# Editing a nanobody against a Catenulispora carrier domain-containing protein

The target was a carrier domain-containing protein from Catenulispora.

Target sequence: MPDVNVSVRTPAEDLTEPAALADRVAAVFGKRLDVPDYGPDDDFFGRGGSSFLAALCVADLKKAGLTLAIQDVFLAKTPRAVAERIAAPQKVR

Starting nanobody, numbered sequentially: QVQLQESGGGLVQAGGSLRLSCAASGTIFSINGMGWYRQAPGKEREFVAAIVIGDFTVYADSVKGRFTISRDNAKNTVYLQMNSLKPEDTAVYYCAVDQRPSPGSRPKLYWGQGTQVTVSS

Here is the predicted structure of the unmutated complex.
Amino acid sequence: MPDVNVSVRTPAEDLTEPAALADRVAAVFGKRLDVPDYGPDDDFFGRGGSSFLAALCVADLKKAGLTLAIQDVFLAKTPRAVAERIAAPQKVR
Amino acid sequence: QVQLQESGGGLVQAGGSLRLSCAASGTIFSINGMGWYRQAPGKEREFVAAIVIGDFTVYADSVKGRFTISRDNAKNTVYLQMNSLKPEDTAVYYCAVDQRPSPGSRPKLYWGQGTQVTVSS
Repeated sequence: MPDVNVSVRTPAEDLTEPAALADRVAAVFGKRLDVPDYGPDDDFFGRGGSSFLAALCVADLKKAGLTLAIQDVFLAKTPRAVAERIAAPQKVR
Repeated sequence: QVQLQESGGGLVQAGGSLRLSCAASGTIFSINGMGWYRQAPGKEREFVAAIVIGDFTVYADSVKGRFTISRDNAKNTVYLQMNSLKPEDTAVYYCAVDQRPSPGSRPKLYWGQGTQVTVSS
């Protein structure tokens, strides 16, 4: 009888991988907005976000060791685009 | 439902300090975040600072190093210590609170009525 039949890959731990980072950002946004299926392409403001909720999400991301400015949420709007901004060095614009 | 009581505003000379307080009362189930915004005459309301559970904080670049946000969980109160004040800090300061008013409700954002801060040169 074969004894192994499950192989589970969990890419969420590699926050240098863009998809995993986008999923972490989506989890943070979804928790703050009370949207359990928050997707990596969901517009934060279209799902009920506000400037204050964006600030709280930035603080939550900081708690998770991820740094971005509040402006990055306004400009990027989606977890995928936010993740791209976190991964790329950003200076004064 | 929930009431936000701001205090501590006033007139101060440049270089001076003020401490703002905002106490939340009324129907409160859980507070998930608190913060401060400000609005100068003729300008849009701008973010100042926020604090979440675990005391992680976020500040606007214009106030970093001069302002400190803190909270007292037992009193449902958030504070803003404002040091090295500049005339550019003159504004009405608004308290903001994100909280659930009951179990199972969506989080809601509540604003105070504001307290005036005036920094003279």

All structures and binding effects described here were computed, not measured.

## Trial 1: V52T/F56I

In the nanobody's CDR2, V52 lay against target L56 and A59, and F56 against target K63. The modelled interface improved, and V52T/F56I became the baseline. T52 only grazed the target, but I56 reached target A59, K62 and K63, while nanobody A50 gained contact with target F52. Branched isoleucine may fit this helical surface better than a flat ring, although neither edit was tested alone.

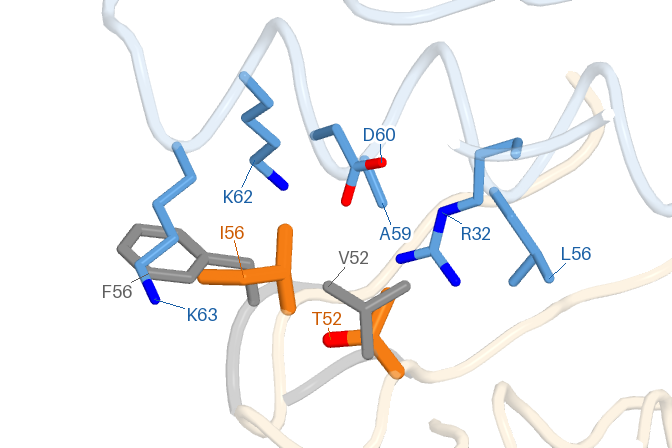
V52T/F56I near target R32, L56, A59, D60, K62 and K63, with old side chains gray, new ones orange and target residues blue. Each close-up shows one of several predicted models, with close polar atoms joined by dashes; the text goes by what most predictions agree on, which may be fewer bonds.

## Trial 2: A96Y

A96, in CDR3, rested against target F52. Tyrosine here was predicted to be severely damaging and was rejected. The variant could not be placed reliably, perhaps because its ring had no room beside the target's.

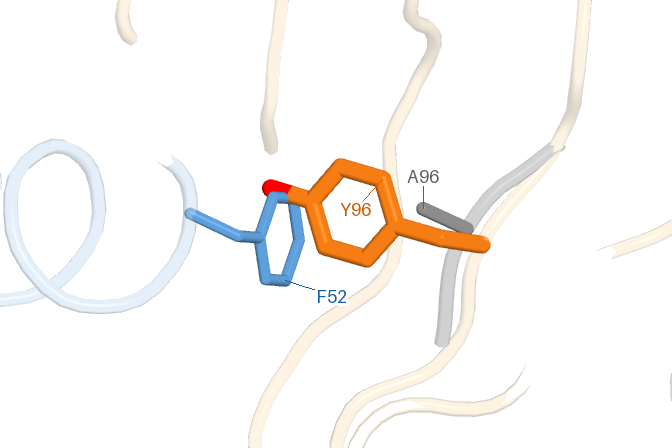
A96Y beside target F52, overlaid on the baseline pose.

## Trial 3: R100K

CDR3 residue R100 formed a salt bridge with target D34. The variant was predicted to bind more weakly, so arginine stayed. K100 kept the charge but scarcely reached D34, suggesting that arginine's longer reach and broad guanidinium group mattered.

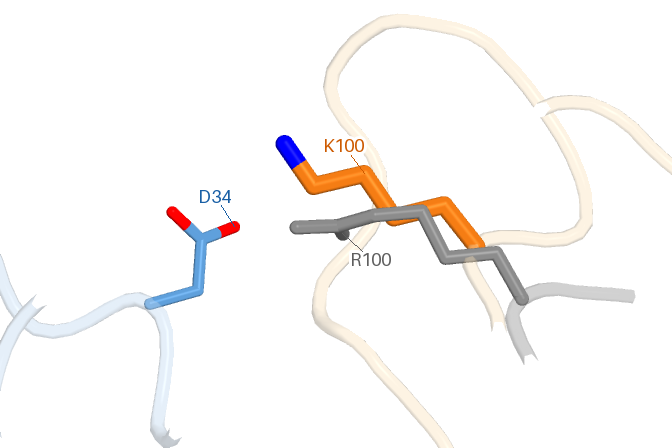
R100K beside target D34.

## Trial 4: T52V/T57L/R106G

In CDR2, T52 grazed target R32, L56 and A59, and T57 made a backbone hydrogen bond to target K62. In CDR3, R106 brushed target L33, D34, V35 and R47. The modelled interface deteriorated sharply, and the baseline stood. With no dependable pose, blame could not be assigned, though the starting design had accommodated V52.

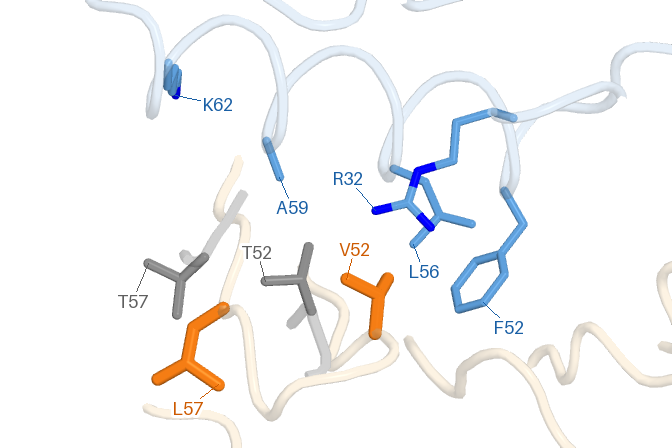
T52V/T57L near target R32, F52, L56, A59 and K62.

## Trial 5: G35Y/P107S

G35 in CDR1 lightly touched target F52, as did P107 in CDR3 with target R32 and D34. The pair was predicted to be highly damaging and was dropped. Its placement was uncertain; tyrosine may have crowded F52, or serine may have loosened CDR3.

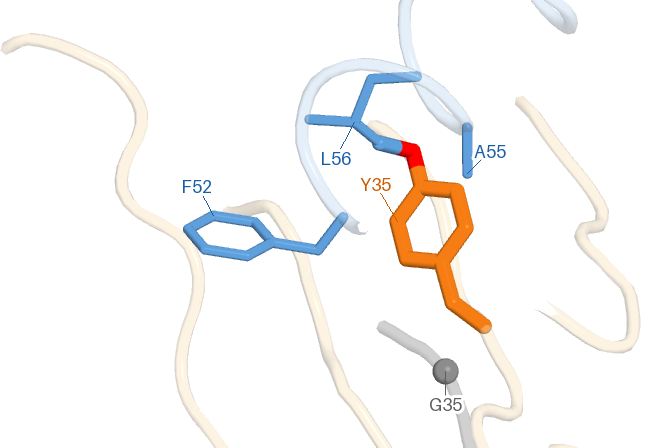
G35Y near target F52, A55 and L56.

## Trial 6: P107I

This edit changed only P107, at the fringe of target R32 and D34. The variant was predicted to bind far more weakly and was discarded. No reliable pose emerged. Proline restricts the backbone, so it may have contributed more through loop shape than through contact.

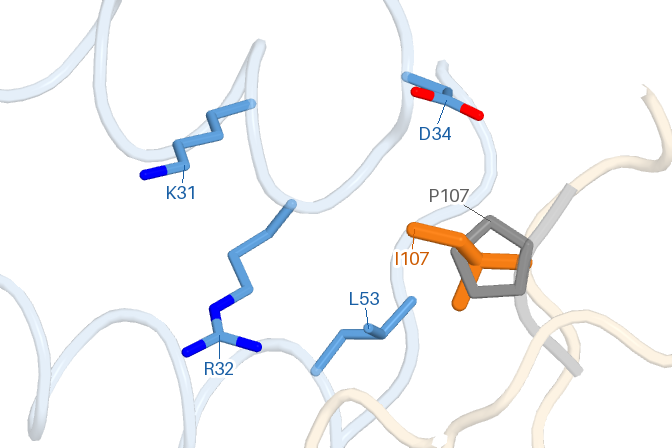
P107I near target K31, R32, D34 and L53.

## Trial 7: M34G

CDR1 residue M34 made only glancing contact with target F52. With glycine, the modelled interface deteriorated greatly, and methionine was retained. The binding mode was unresolved. This methionine usually points into a nanobody's core, so removing it may have unsettled the fold.

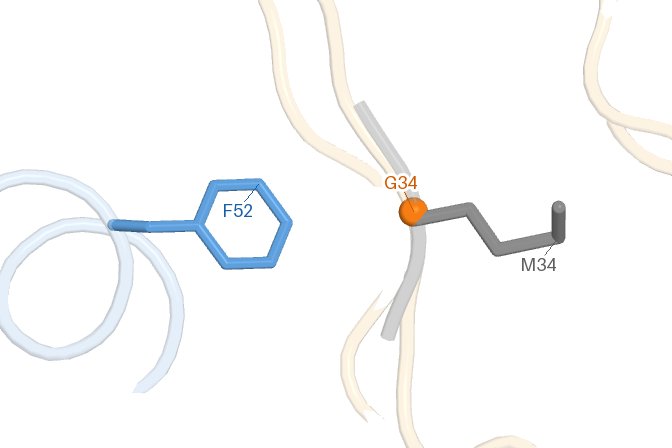
M34G near target F52, overlaid on the baseline pose.

## Trial 8: D98N

D98, in CDR3, lay against target F52 and L56, its original salt bridge to target R32 being absent from the baseline. The edit was predicted to be advantageous and was carried forward. N98 touched the same residues. A neutral amide probably cost less to bury against these hydrophobic side chains than an unpaired charge.

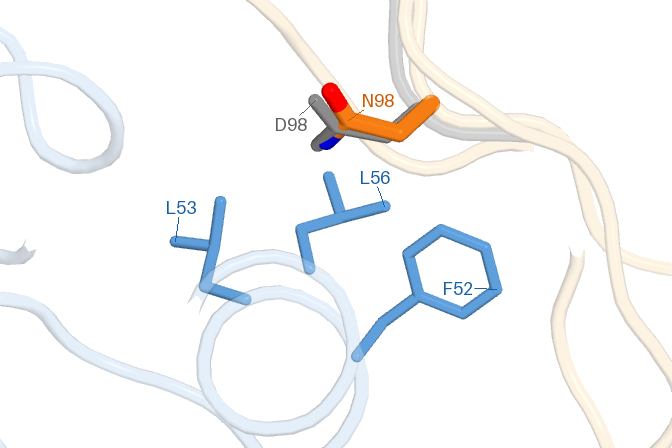
D98N near target F52, L53 and L56.

## Trial 9: G33Y/A96W

G33 in CDR1 skimmed target F52 and L56, while A96 contacted F52. Much weaker binding was predicted, leaving the baseline unchanged. The model could not settle on a pose. Either new ring might have obstructed the approach to F52.

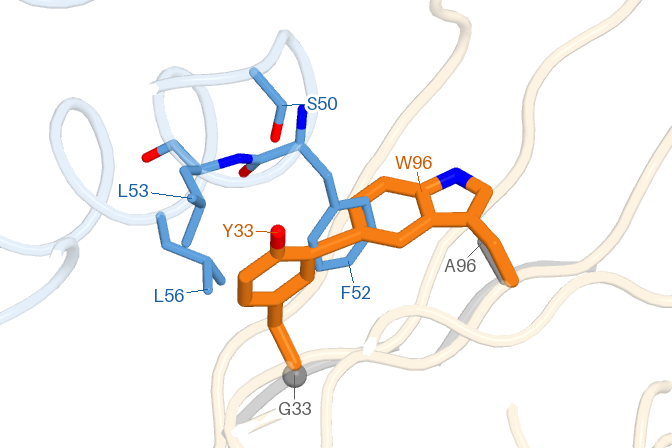
G33Y/A96W near target S50, F52, L53 and L56, overlaid on the baseline pose.

## Trial 10: G33D/A50D/L109R

G33 bordered target F52 and L56, and both A50 in CDR2 and L109 in CDR3 leaned on F52. The combination was predicted to be severely damaging and was rejected. No trustworthy complex resulted. Surrounding an aromatic ring with charges may have been costly, but the individual effects were inseparable.

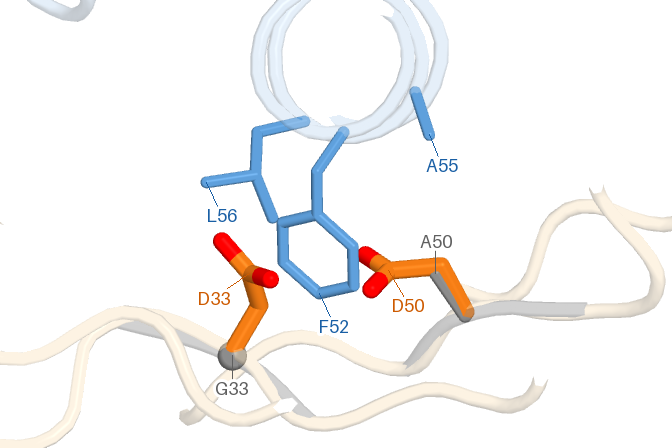
G33D/A50D near target F52, A55 and L56, overlaid on the baseline pose.

## Trial 11: G33L

Here G33, just touching target F52 and L56, was changed alone. The modelled interface deteriorated sharply, so glycine remained. L33 pressed against both residues, but nanobody A50 lost target F52, and nanobody R106 lost a hydrogen bond to the backbone of target L33. The added side chain apparently displaced other contacts.

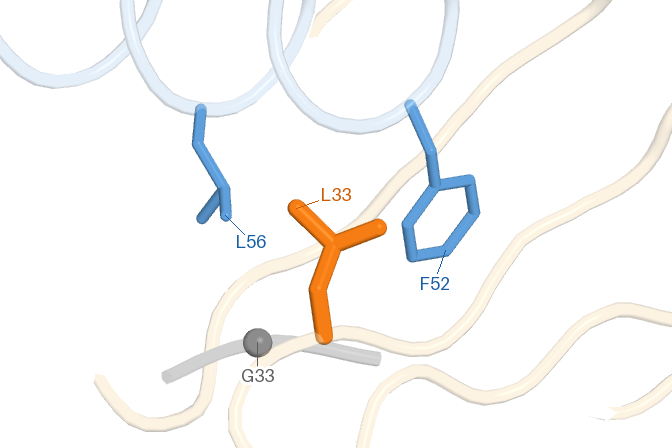
G33L beside target F52 and L56.

## Trial 12: G33S/R100H/R106Y

In the baseline, G33 skimmed target F52 and L56, R100 now only grazed target D34, and R106 hydrogen-bonded to the backbone of target L33. The variant was predicted to bind far more weakly and was set aside. Its pose was unreliable. Losing either glycine or the positive charges near D34 could have been responsible.

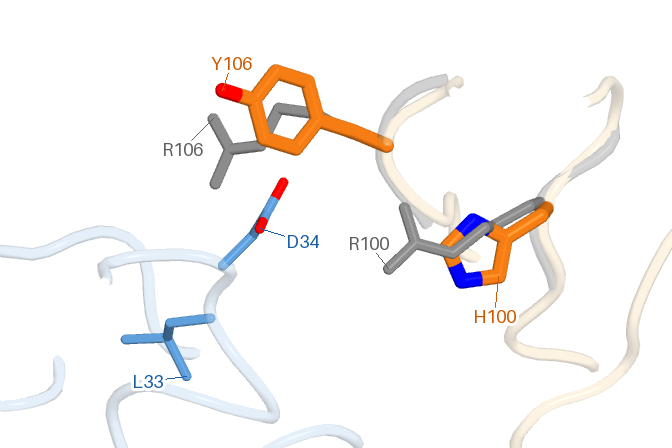
R100H/R106Y near target L33 and D34, overlaid on the baseline pose.

## Trial 13: G33D/V58L

G33 sat at the edge of target F52 and L56, while CDR2 residue V58 nestled against target A55, V58 and A59. These edits were predicted to be highly damaging and were not kept. D33 formed a salt bridge with target R32 and touched L56, and L58 traded A59 for target I70. Nanobody Y37 gained a hydrogen bond to the backbone of target S51, and P107 closed on target D34. However, nanobody A50 again lost F52, hinting that any side chain at position 33 disturbed the fit.

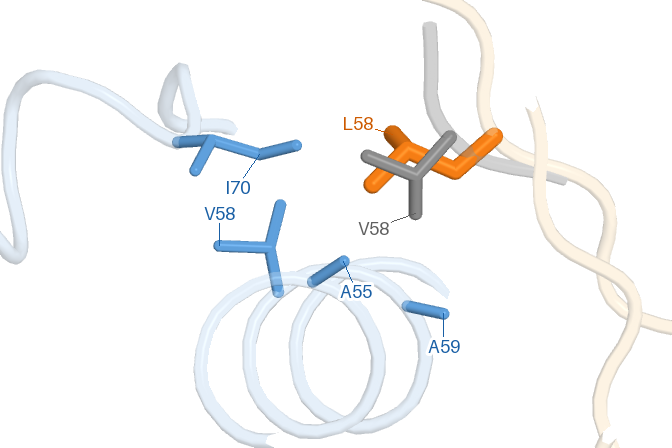
V58L near target A55, V58, A59 and I70.

## Trial 14: N32W/A96L/R106H

CDR1 residue N32 brushed target R32 and L56, A96 contacted target F52, and R106 bonded to the backbone of target L33. The modelled interface deteriorated, and the baseline was retained. W32 made a backbone hydrogen bond to R32, L96 still met F52, and H106 lay against and hydrogen-bonded to target D34. These contacts did not explain the decline.

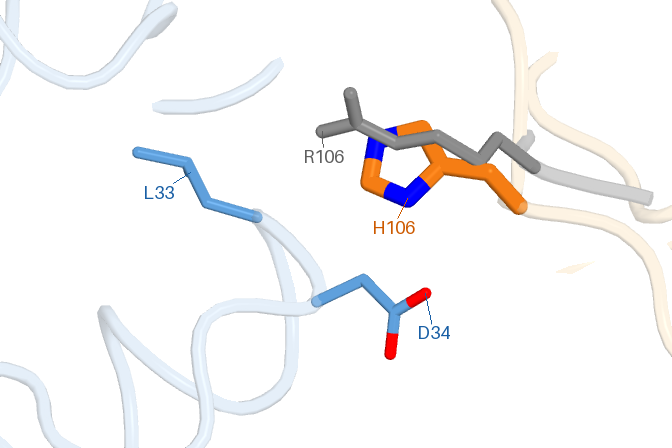
R106H near target L33 and D34.

## Trial 15: A96V/R106K/L109M

A96 and L109 flanked target F52, while R106 held the backbone of target L33. This variant was predicted to bind more tightly and became the baseline. V96 and M109 both kept contact with F52, whereas K106 merely brushed target D34. Valine may have filled a little spare room, but no edit could be credited individually.

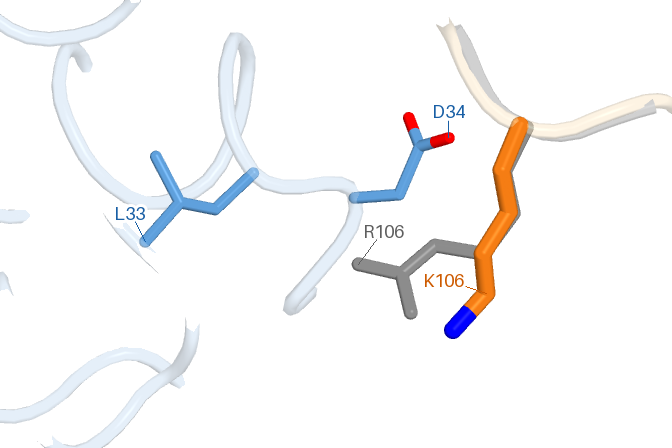
R106K near target L33 and D34.

## Trial 16: M109D

M109 rested against target F52. Aspartate was predicted to be advantageous and was adopted. D109 kept that contact and added a hydrogen bond to target S50. Nanobody N32 gained a backbone hydrogen bond to target R32, Y37 bonded to the backbone of target S51, and I56 met target K63, although nanobody V58 lost target A55. Unlike D98 earlier, this carboxylate had a polar partner, which probably offset the cost of sitting beside F52.

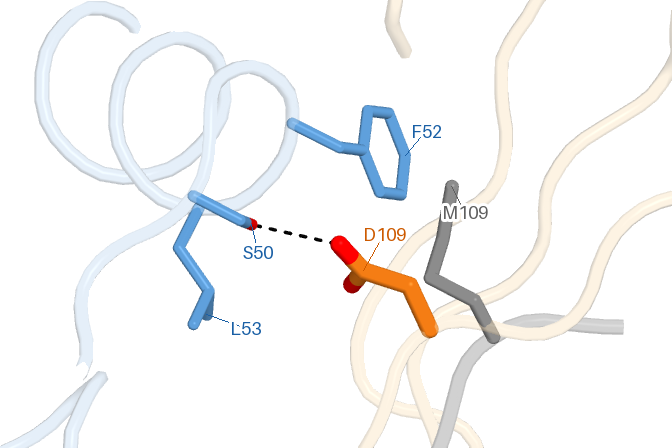
M109D near target S50, F52 and L53.

## Trial 17: V96W

V96 sat against target F52. Far weaker binding was predicted with tryptophan, so valine stayed. W96 still touched F52, but nanobody N32 lost its bond to target R32, and Y37 its bond to the F52 backbone. As with tyrosine earlier, a large ring probably exceeded the available space.

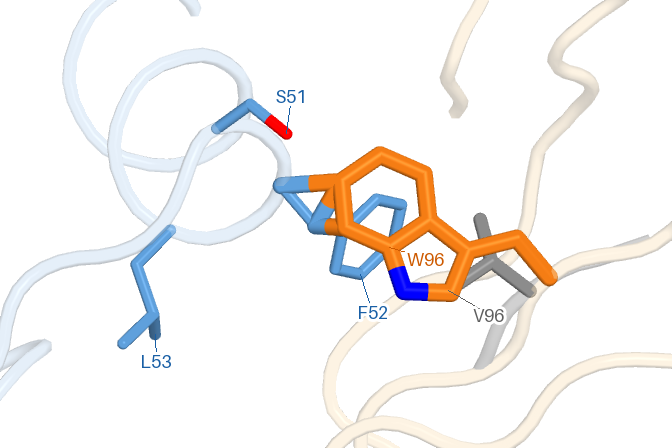
V96W near target S51, F52 and L53.

## The best design

The best design came from trial 16 and carried V52T/F56I/A96V/D98N/R106K/L109D. It was predicted to bind far more tightly than the starting nanobody, with a confidently modelled interface.

Final sequence: QVQLQESGGGLVQAGGSLRLSCAASGTIFSINGMGWYRQAPGKEREFVAAITIGDITVYADSVKGRFTISRDNAKNTVYLQMNSLKPEDTAVYYCVVNQRPSPGSKPKDYWGQGTQVTVSS

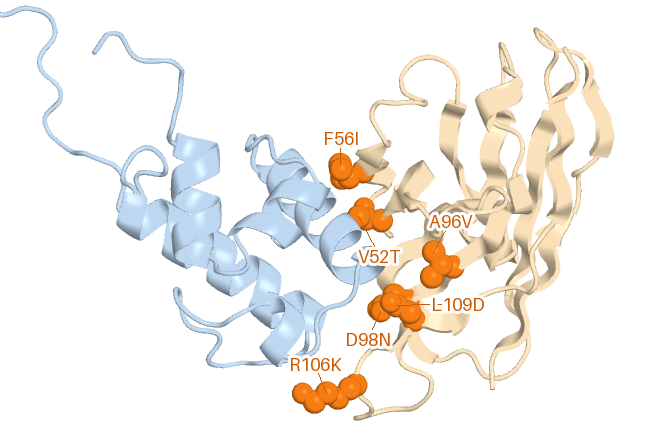
The final complex, with the target pale blue, the nanobody pale orange and changed side chains as orange spheres.

## What the predictions favored

The interface centered on target F52. Around it, the predictions favored a small hydrophobic residue at nanobody position 96, neutral asparagine at 98, and aspartate at 109, within reach of target S50. Framework Y37, never edited, hydrogen-bonded to target S51 and the F52 backbone.

Along the target helix from A55 to K63, the favored design used hydrophobic nanobody residues F47, I56 and V58, with F47 also reaching target I70. Nanobody N32 and T57 supplied backbone hydrogen bonds to target R32 and K62, respectively. At target D34, arginine was preferred at nanobody position 100 for its salt bridge, supported by K106 bonding to the backbone and P107 lying alongside.

The predictions argued against aromatic rings at nanobody position 96, an unpaired charge at 98, removing the M34 side chain, and replacing G33 or P107. New local contacts tended not to help when they came at the expense of the existing fit around target F52.